The surface that the binder covered on this target, a DUF3024 domain-containing protein from Bacillales, was built from helices, strands and loops gathered around a hydrophobic C-terminal tail. The binder was a 124-residue nanobody. All structures and effects described here came from computation, and none was measured in an experiment.

Target sequence: MALDDFTKKRLGKILDAYIEAKIPEEFKEEYRILYTFRGNTITLSQEIPSYQPGQRVELPICQFRLEEGKWKIYWQDSRNRWHFVENIEPIEDFKKQLMMIEKPEHGYMWL

Starting binder: EVQLVESGGGVVQPGGSLRLSCAASGFTSDNYADYWYRQAAGIERELIAAINIGGKKLYVDSVKGRFTISRDNSENTMYLQMNSLRAEDTGLYYCARLTYNFDPDSPRPFQYSWGQGTLVTVSS

Computed backbone of the complex, before any changes:
């Protein structure tokens, strides 16, 4: 089920606050965190530093998928296949679920 | 204190192979990603490959299928195996490490470290 516009705005505010807190202004020219909505899915991505004009390398960190009222976290392997992160319980609270990617044991999501 | 040291560059004919190494020392964080960049004369650095602690890899299209990134955790060393080299691959090759800082009290949530570079020349 696709997220409606009201829900996307609410989730966007949570994501914007997270990104603002994580990436201080002086680092925004070197490293960015971005998000996109598609259907019931939020893809959180990092933009790897690129010094050539016009070169941008964007890589997924994870996806949050809303399934049966709960947010599941998926990560992407080297062959672009998505895997459910089994040791992170699906939950309804998106803000709490977003904070799971800040745990050191999930550092493998960051490239 | 922290250090990245590249080695393995040299002169090779088109179609040849080289293996680059990037030895890391002084790092205390277990959460990081390692990168290879290259810089041709007169051009800014371009990212060519990446690997993280979980073994996730990335290659840009121009090297995909020809270059292989890998890590030896016991030696704290990253490698770039370069096969089927072309003249366009000529340049200074840098390794870099992005260290992720999950300490909420840190003023730097992440930090880049750079090596000095190793020269690769592909000429006929």
């Amino acid at each position: 089920m696709a997220l409606d516009d009201f829900t996307k705005k609410r989730l966007g505010k949570i994501l914007d606050a997270y990104i603002e807190a994580k990436i201080p202004e002086e680092f925004k020219e070197e490293y960015r965190i971005l998000y996109t909505f598609r259907g019931n899915t939020i893809t959180l991505s990092q933009e790897i530093p690129s010094y050539q004009p016009g070169q941008r390398v964007e890589l997924p960190i994870c996806q949050f998928r809303l399934e049966e009222g709960k947010w599941k976290i998926y990560w992407q392997d080297s062959r672009n296949r998505w895997h459910f992160v089994e040791n992170i319980e699906p939950i309804e609270d998106f803000k709490k679920q977003l904070m799971m990617i800040e745990k050191p044991e999930h550092g493998y999501m960051w490239l | 204190e922290v250090q990245l040291v590249e080695s393995g560059g040299g002169v090779v004919q088109p179609g040849g192979s080289l293996r680059l190494s990037c030895a890391a020392s002084g790092f205390t964080s277990d959460n990081y990603a390692d990168y290879w960049y290259r810089q041709a004369a007169g051009i800014e650095r371009e990212l060519i490959a990446a690997i993280n602690i979980g073994g996730k890899k990335l290659y840009v299209d121009s090297v995909k299928g020809r270059f292989t990134i890998s890590r030896d955790n016991s030696e704290n060393t990253m490698y770039l195996q370069m096969n089927s080299l072309r003249a366009e691959d000529t340049g200074l090759y840098y390794c870099a490490r992005l260290t992720y800082n999950f300490d909420p009290d840190s003023p730097r949530p992440f930090q880049y470290s750079w090596g000095q570079g190793t020269l690769v020349t592909v000429s006929s």

Residues were numbered sequentially along each chain, without an antibody numbering scheme. All three binding loops (CDR1, CDR2 and CDR3) met the target's tail, Trp110 and Leu111. CDR3 also reached target Phe27 and Tyr31, while the framework lay against the target loop from Ile48 to Gln52.

Trial 1 made the CDR2 swaps Asn52Val + Lys56Asn. Binder Asn52 had hydrogen-bonded to the target backbone at Tyr108 and Trp110, and binder Lys56 at Pro60 and Gln76. The pair was predicted to render the binder far less potent at binding than the starting design. No reliable pose emerged. Valine cannot form side-chain hydrogen bonds and asparagine has less reach than lysine, so either swap could have been responsible.

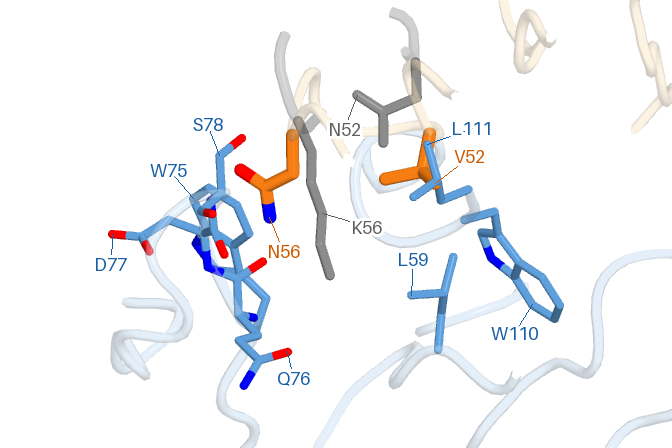
Asn52Val + Lys56Asn overlaid on the earlier pose, with old side chains gray, new ones orange and target residues, including Gln76 and Trp110, blue. Each close-up shows one of several predicted models, with close polar atoms joined by dashes; a bond that most other predictions lack is treated as absent in the text.

Trial 2 tried Tyr35Arg + Phe102Met. In CDR1, Tyr35 had touched target Ile48 and Leu111, also bonding to the latter's backbone; in CDR3, Phe102 had rested on target Glu102, Pro104 and Trp110. With these swaps, the modelled binder appeared to bind far less tightly. Its placement was uncertain, perhaps because two aromatic rings were lost and a charge entered hydrophobic surroundings.

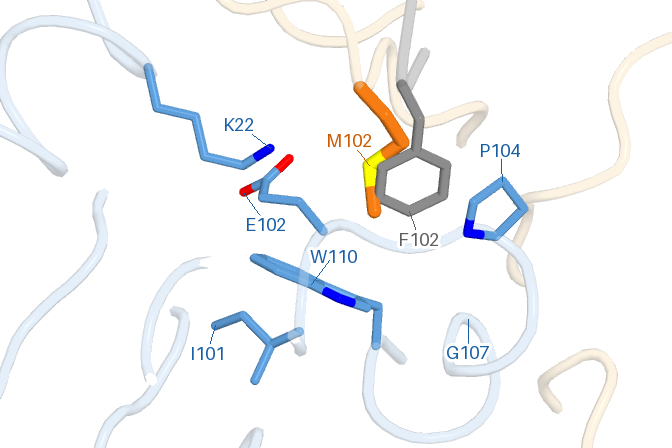
Phe102Met beside target Glu102, Pro104 and Trp110.

Trial 3 combined Ile51Asp + Phe102Met. Ile51 in CDR2 had only grazed target Leu111, whereas Phe102 lay against target Pro104 and Trp110. Affinity was expected to fall steeply, and no dependable complex was obtained. Aspartate might have disturbed the nanobody's own packing, but its effect could not be separated from the loss of the ring.

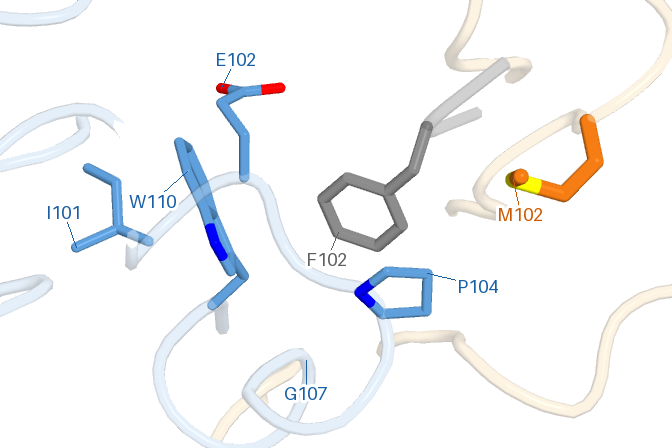
Phe102Met overlaid on the earlier pose, near target Pro104 and Trp110.

Trial 4 introduced Ile53Val + Phe102Gly. Binder Ile53, in CDR2, had brushed target Gly107 and Tyr108, close to the patch under binder Phe102. Predicted binding was much weaker, with no trustworthy pose. Removing a whole aromatic side chain seemed a likelier cause than trimming one methyl group, although the swaps came together.

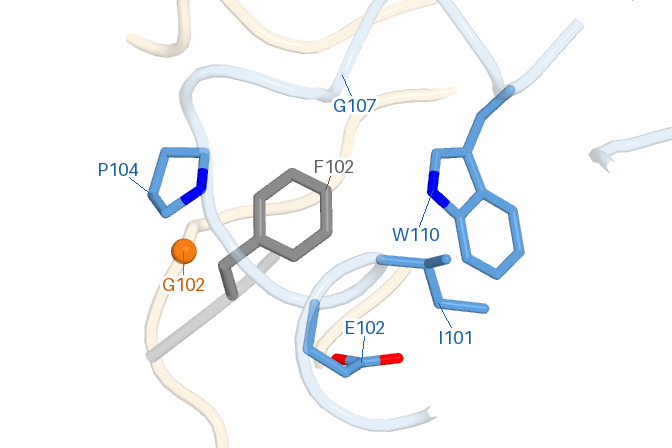
Phe102Gly overlaid on the earlier pose, near target Pro104, Gly107 and Trp110.

Trial 5 made the single swap Phe110Met in CDR3, where the ring had contacted target Ile23, Phe27 and Tyr31. The variant's computed grip was tighter than before. Met110 nestled against target Lys22, Tyr31 and Trp110 and formed a backbone-to-backbone hydrogen bond with Lys22. Binder Tyr100 gained bonds to target Lys22 and Trp110, although framework Tyr37 let go of target Pro49 and Tyr51. A slimmer, flexible hydrophobic side chain probably let CDR3 settle closer to the helix. This became the best design so far.

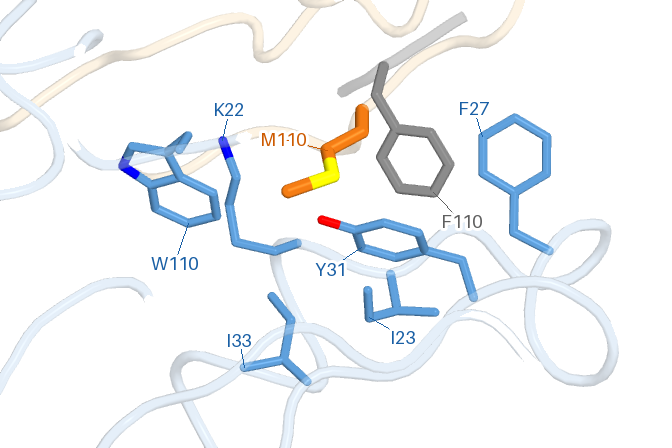
Phe110Met among target Lys22, Phe27, Tyr31 and Trp110.

Trial 6 tested Met110Trp, replacing the methionine that sat against target Lys22, Tyr31 and Trp110. The swap was predicted to leave the binder far less potent at binding than the best design so far. No convincing pose was found. Since this site had accepted phenylalanine and preferred methionine, tryptophan was probably too bulky.

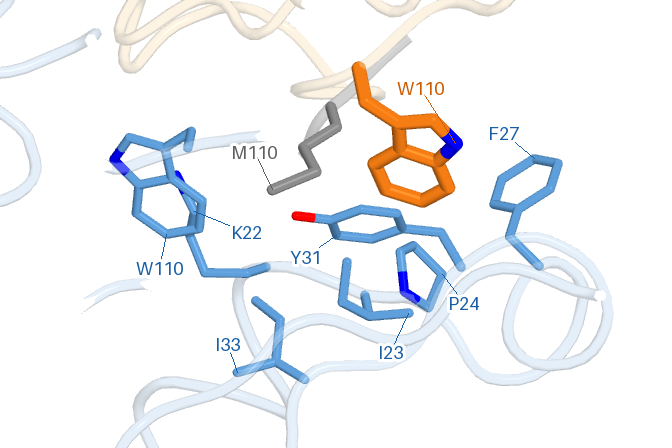
Met110Trp near target Lys22, Phe27 and Tyr31.

Trial 7 paired Asn31Leu + Phe102Val. Asn31 in CDR1 had hydrogen-bonded to the backbone of target Pro104, and binder Phe102 had covered target Glu102, Pro104, Gly107 and Trp110. In the model, the binder appeared to bind much less tightly and could not be placed securely. Leucine's inability to keep that bond and valine's short reach could both have mattered.

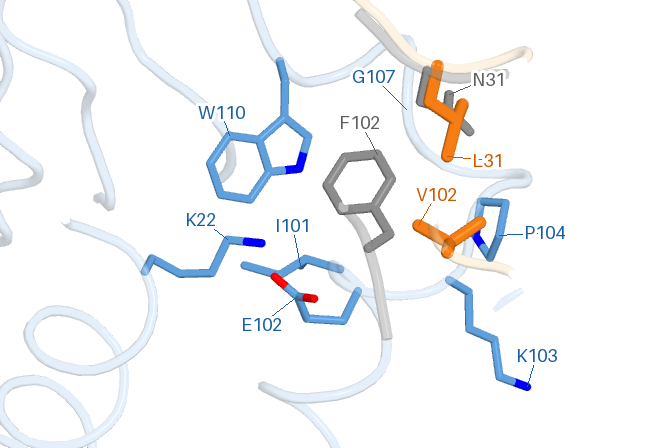
Asn31Leu + Phe102Val overlaid on the earlier pose, near target Pro104 and Trp110.

Trial 8 examined Asn31Leu + Tyr100Val. Binder Asn31 had held target Pro104, while Tyr100 in CDR3 had leaned on target Trp110 and bonded to the tail's backbone. Affinity was expected to drop sharply. The new contacts could not be resolved, but neither replacement had a polar side chain, which plausibly left target backbone groups without partners.

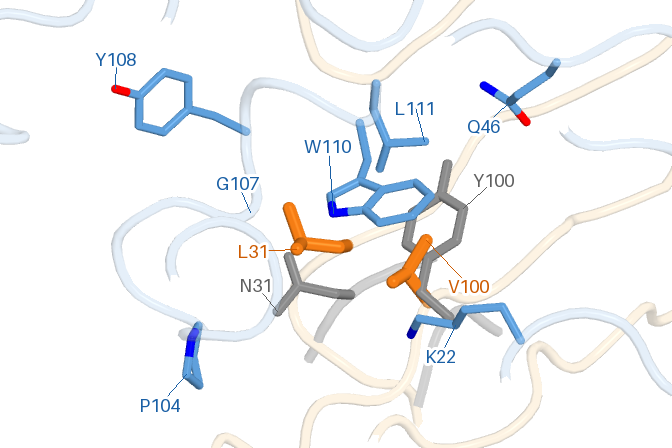
Asn31Leu + Tyr100Val with target Pro104, Trp110 and Leu111.

Trial 9 made Asn52Glu alone. The binder's asparagine had touched target Leu111 and bonded to the backbone of target Tyr108 and Trp110. Computed binding was far weaker, and no reliable pose remained. Glutamate is longer, negatively charged and normally unable to donate a side-chain hydrogen bond. A need for a compact donor here would also fit the earlier valine result.

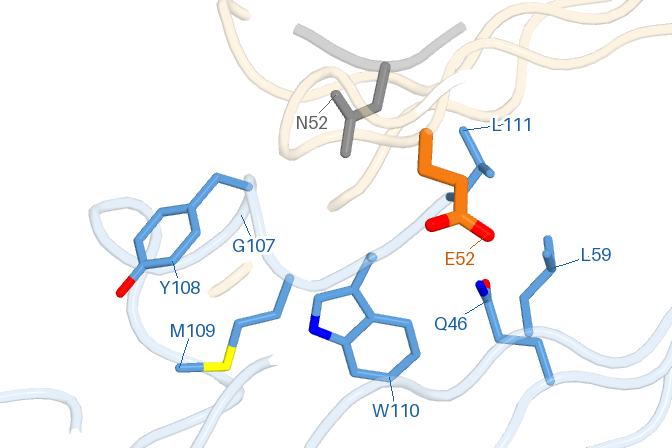
Asn52Glu overlaid on the earlier pose, beside target Tyr108, Trp110 and Leu111.

Trial 10 brought in Leu58Asp + Tyr100Val. Leu58 in CDR2 had lain on target Val57 and Leu59, and binder Tyr100 had engaged the tail. The variant's predicted grip was far looser, with no settled placement. A charge facing a hydrophobic strand and the loss of tyrosine's ring and hydroxyl were both credible causes.

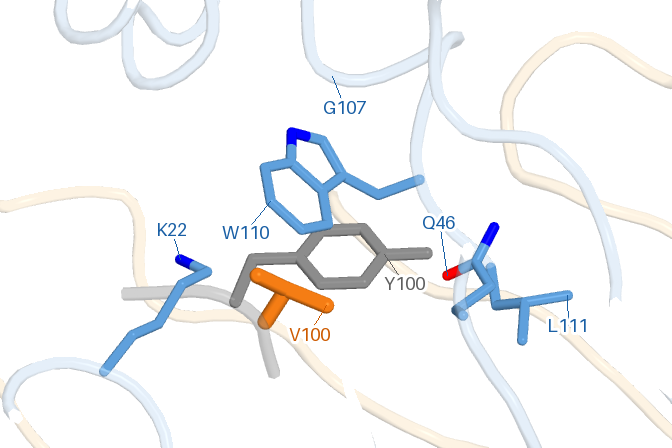
Tyr100Val near target Gln46, Trp110 and Leu111.

Trial 11 altered CDR3 with Asn101Leu + Arg108Leu. Asn101 had skimmed target Lys22 and Glu102, and the backbone of Arg108 had bonded to that lysine. The pair was predicted to render the binder much less potent at binding. Both leucines made backbone bonds to target Lys22, but binder Tyr100 lost its bonds to target Lys22 and Trp110. The loop may have shifted, though the contacts did not fully explain so large a loss.

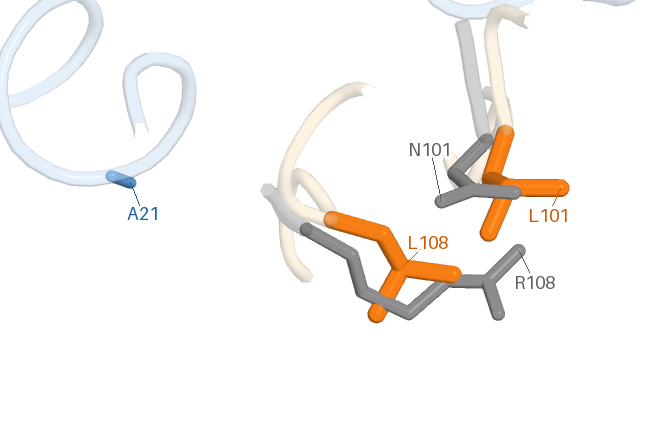
Asn101Leu + Arg108Leu with target Ala21.

Trial 12 joined Asn52Glu + Met110Leu. Binder Asn52 had bonded to the tail's backbone, and binder Met110 had touched target Lys22, Tyr31 and Trp110. With both swaps, the modelled binder appeared to bind far less tightly and lacked a credible pose. Asn52Glu alone had done likewise, so leucine's own effect remained unknown.

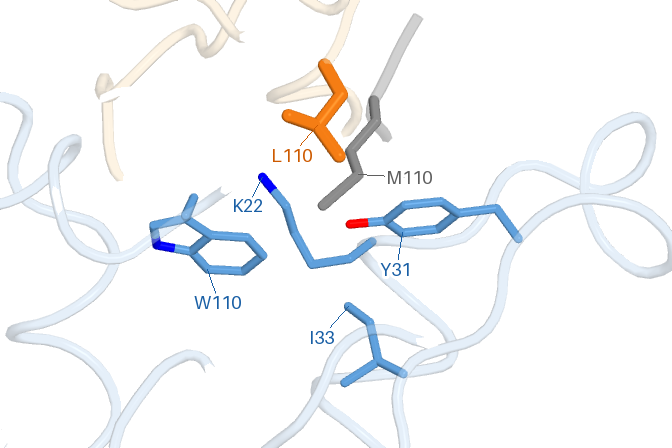
Met110Leu overlaid on the earlier pose, among target Lys22, Tyr31 and Trp110.

Trial 13 applied Phe102Gly + Met110Phe, at binder positions that had both contacted target Trp110. Affinity was expected to fall greatly, and the binder's position was unresolved. Restoring Phe110 made this simply the starting design with Phe102Gly. Because that design had a defined interface, the loss of the pose pointed to the missing Phe102 side chain.

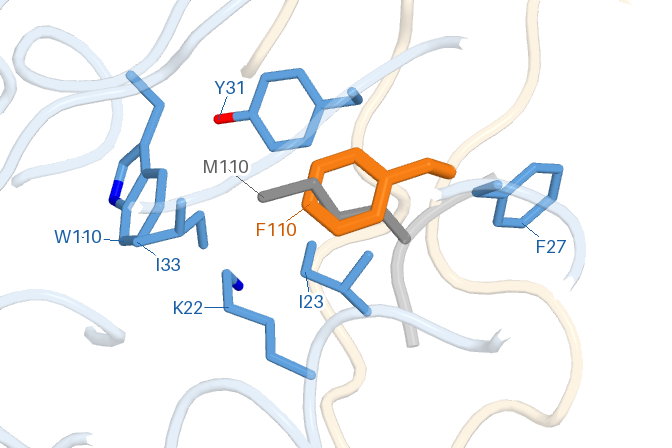
Met110Phe near target Ile23, Phe27 and Tyr31.

Trial 14 changed two CDR3 neighbours, Phe102Arg + Asp103Tyr. Phe102 had covered the patch around target Pro104, and the backbone of Asp103 had bonded to target Glu102. Predicted binding was much weaker, with no dependable complex. Any attraction between arginine and that glutamate apparently failed to offset lost ring packing or an altered loop shape.

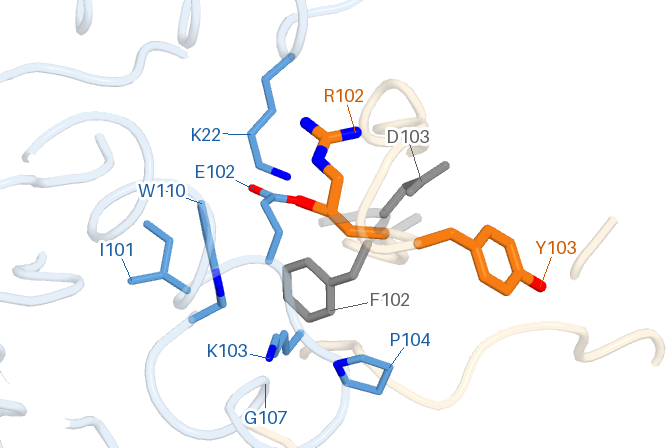
Phe102Arg + Asp103Tyr beside target Glu102, Pro104 and Trp110.

Trial 15 tested Pro107Asp in CDR3, where proline had fitted against target Tyr18, Met99 and Glu102. The variant's computed grip was far looser. Aspartate merely grazed target Phe27, and binder Tyr100 and Asp103 both lost hydrogen bonds to the target. Proline had probably supplied nonpolar packing and loop stiffness, whereas aspartate may have been repelled by target Glu102.

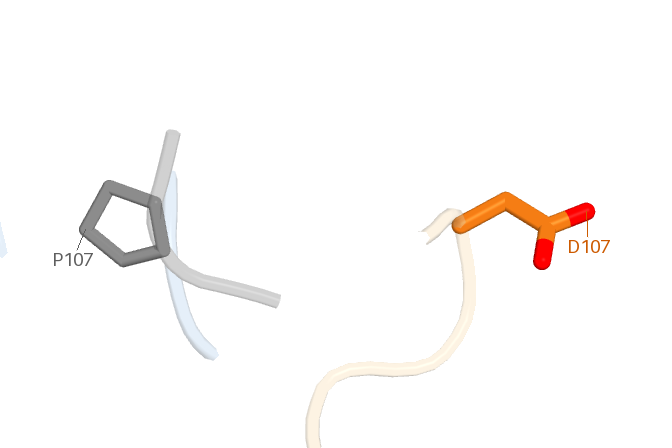
Pro107Asp with the old binder overlaid on the new pose and no target residue near enough to draw.

Trial 16 introduced Leu58Met + Tyr112Met. Binder Leu58 had contacted target Val57 and Leu59, while Tyr112 in CDR3 had scarcely reached target Tyr31. The pair was predicted to render the binder more potent at binding. Met58 kept leucine's partners, and Met112 settled against target Phe27 and Pro49. Framework Tyr37 regained its hold on target Pro49 and Tyr51, although target Trp110 lost a bond from binder Tyr100 and its contact with binder Met110. Flexible hydrophobic chains may have improved the fit, but neither swap could be credited alone. Both were carried forward in the best design so far.

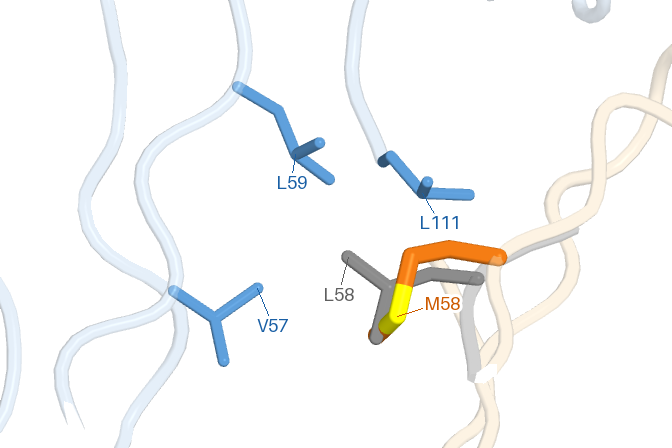
Leu58Met with target Val57, Leu59 and Leu111.

Trial 17 made Ala33Asp in CDR1, where alanine had touched target Leu111. With this swap, the modelled binder appeared to bind far less tightly and had no secure pose. A larger, charged side chain probably suited neither the leucine nor the negative carboxylate ending the target chain.

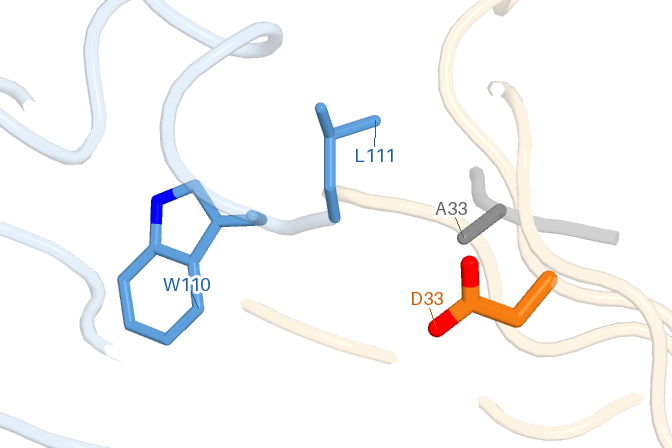
Ala33Asp beside target Trp110 and Leu111.

Trial 18 combined Lys56His + Asn101Tyr. Binder Lys56 had bonded to the backbone of target Gln76, and binder Asn101 had lightly touched target Lys22 and Glu102. Affinity was expected to fall steeply. His56 lost the bond and rested on target Ser78, while Tyr101 stayed peripheral. Binder Tyr35 left target Ile48, and binder Tyr37 lost its bond to target Pro49. Histidine's shorter reach might have unsettled the interface, though neither swap was tested alone.

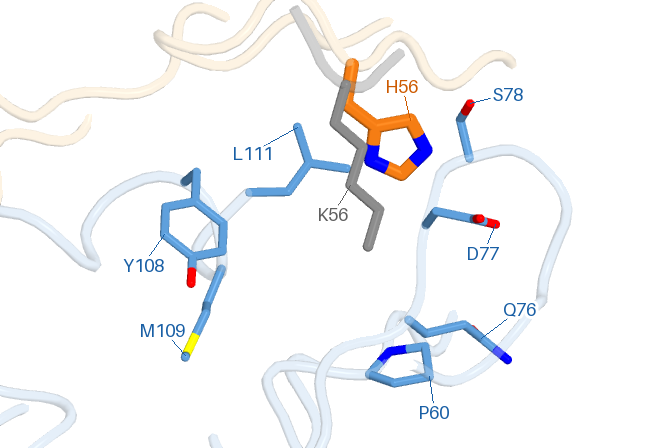
Lys56His near target Gln76, Asp77 and Ser78.

Trial 19 tried Ala33Leu + Pro107Leu. Binder Ala33 had met target Leu111, and binder Pro107 had met target Tyr18, Met99 and Glu102. Computed binding was far weaker, without a reliable pose. Both sites stayed nonpolar, so crowding at the tail or a reshaped CDR3 seemed the likely explanation.

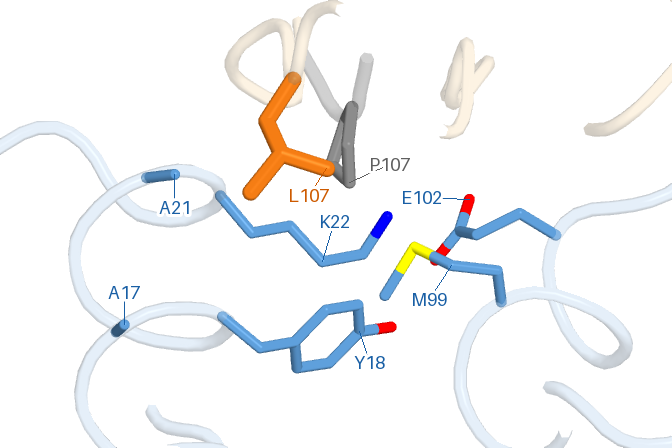
Pro107Leu among target Tyr18, Met99 and Glu102.

The best design overall came from trial 16 and carried Leu58Met + Phe110Met + Tyr112Met. It was predicted to bind far more strongly than the starting nanobody, with a confidently modelled interface.

Final binder: EVQLVESGGGVVQPGGSLRLSCAASGFTSDNYADYWYRQAAGIERELIAAINIGGKKMYVDSVKGRFTISRDNSENTMYLQMNSLRAEDTGLYYCARLTYNFDPDSPRPMQMSWGQGTLVTVSS

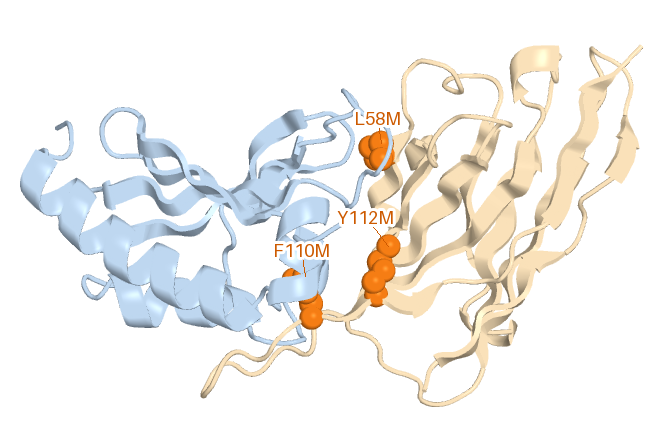
The final complex, with the target pale blue, the binder pale orange and side chains that differ from the start as orange spheres.

Taken together, the predictions favored a binder that enclosed the target's tail and hydrogen-bonded to its backbone. On the binder, this meant a small Ala33, a neutral amide at Asn52, and rings bearing hydroxyls at Tyr35 and Tyr100. Around that centre, the binder's aromatic Phe102 and rigid Pro107 covered the region near target Glu102, its long Lys56 reached the backbone of target Gln76, and its framework Tyr37 held target Pro49 and Tyr51. Support for binder Tyr35, Lys56 and Tyr100 came only from contacts and paired swaps.

The predictions also favored flexible hydrophobic side chains: most clearly binder Met110 against target Lys22, Phe27 and Tyr31, and, as a pair, Met58 on target Val57 and Leu59 with Met112 on target Phe27 and Pro49. They disfavored acidic residues at binder positions 33, 52 and 107, tryptophan's bulk at 110, and every tested combination that removed the ring at 35, 100 or 102.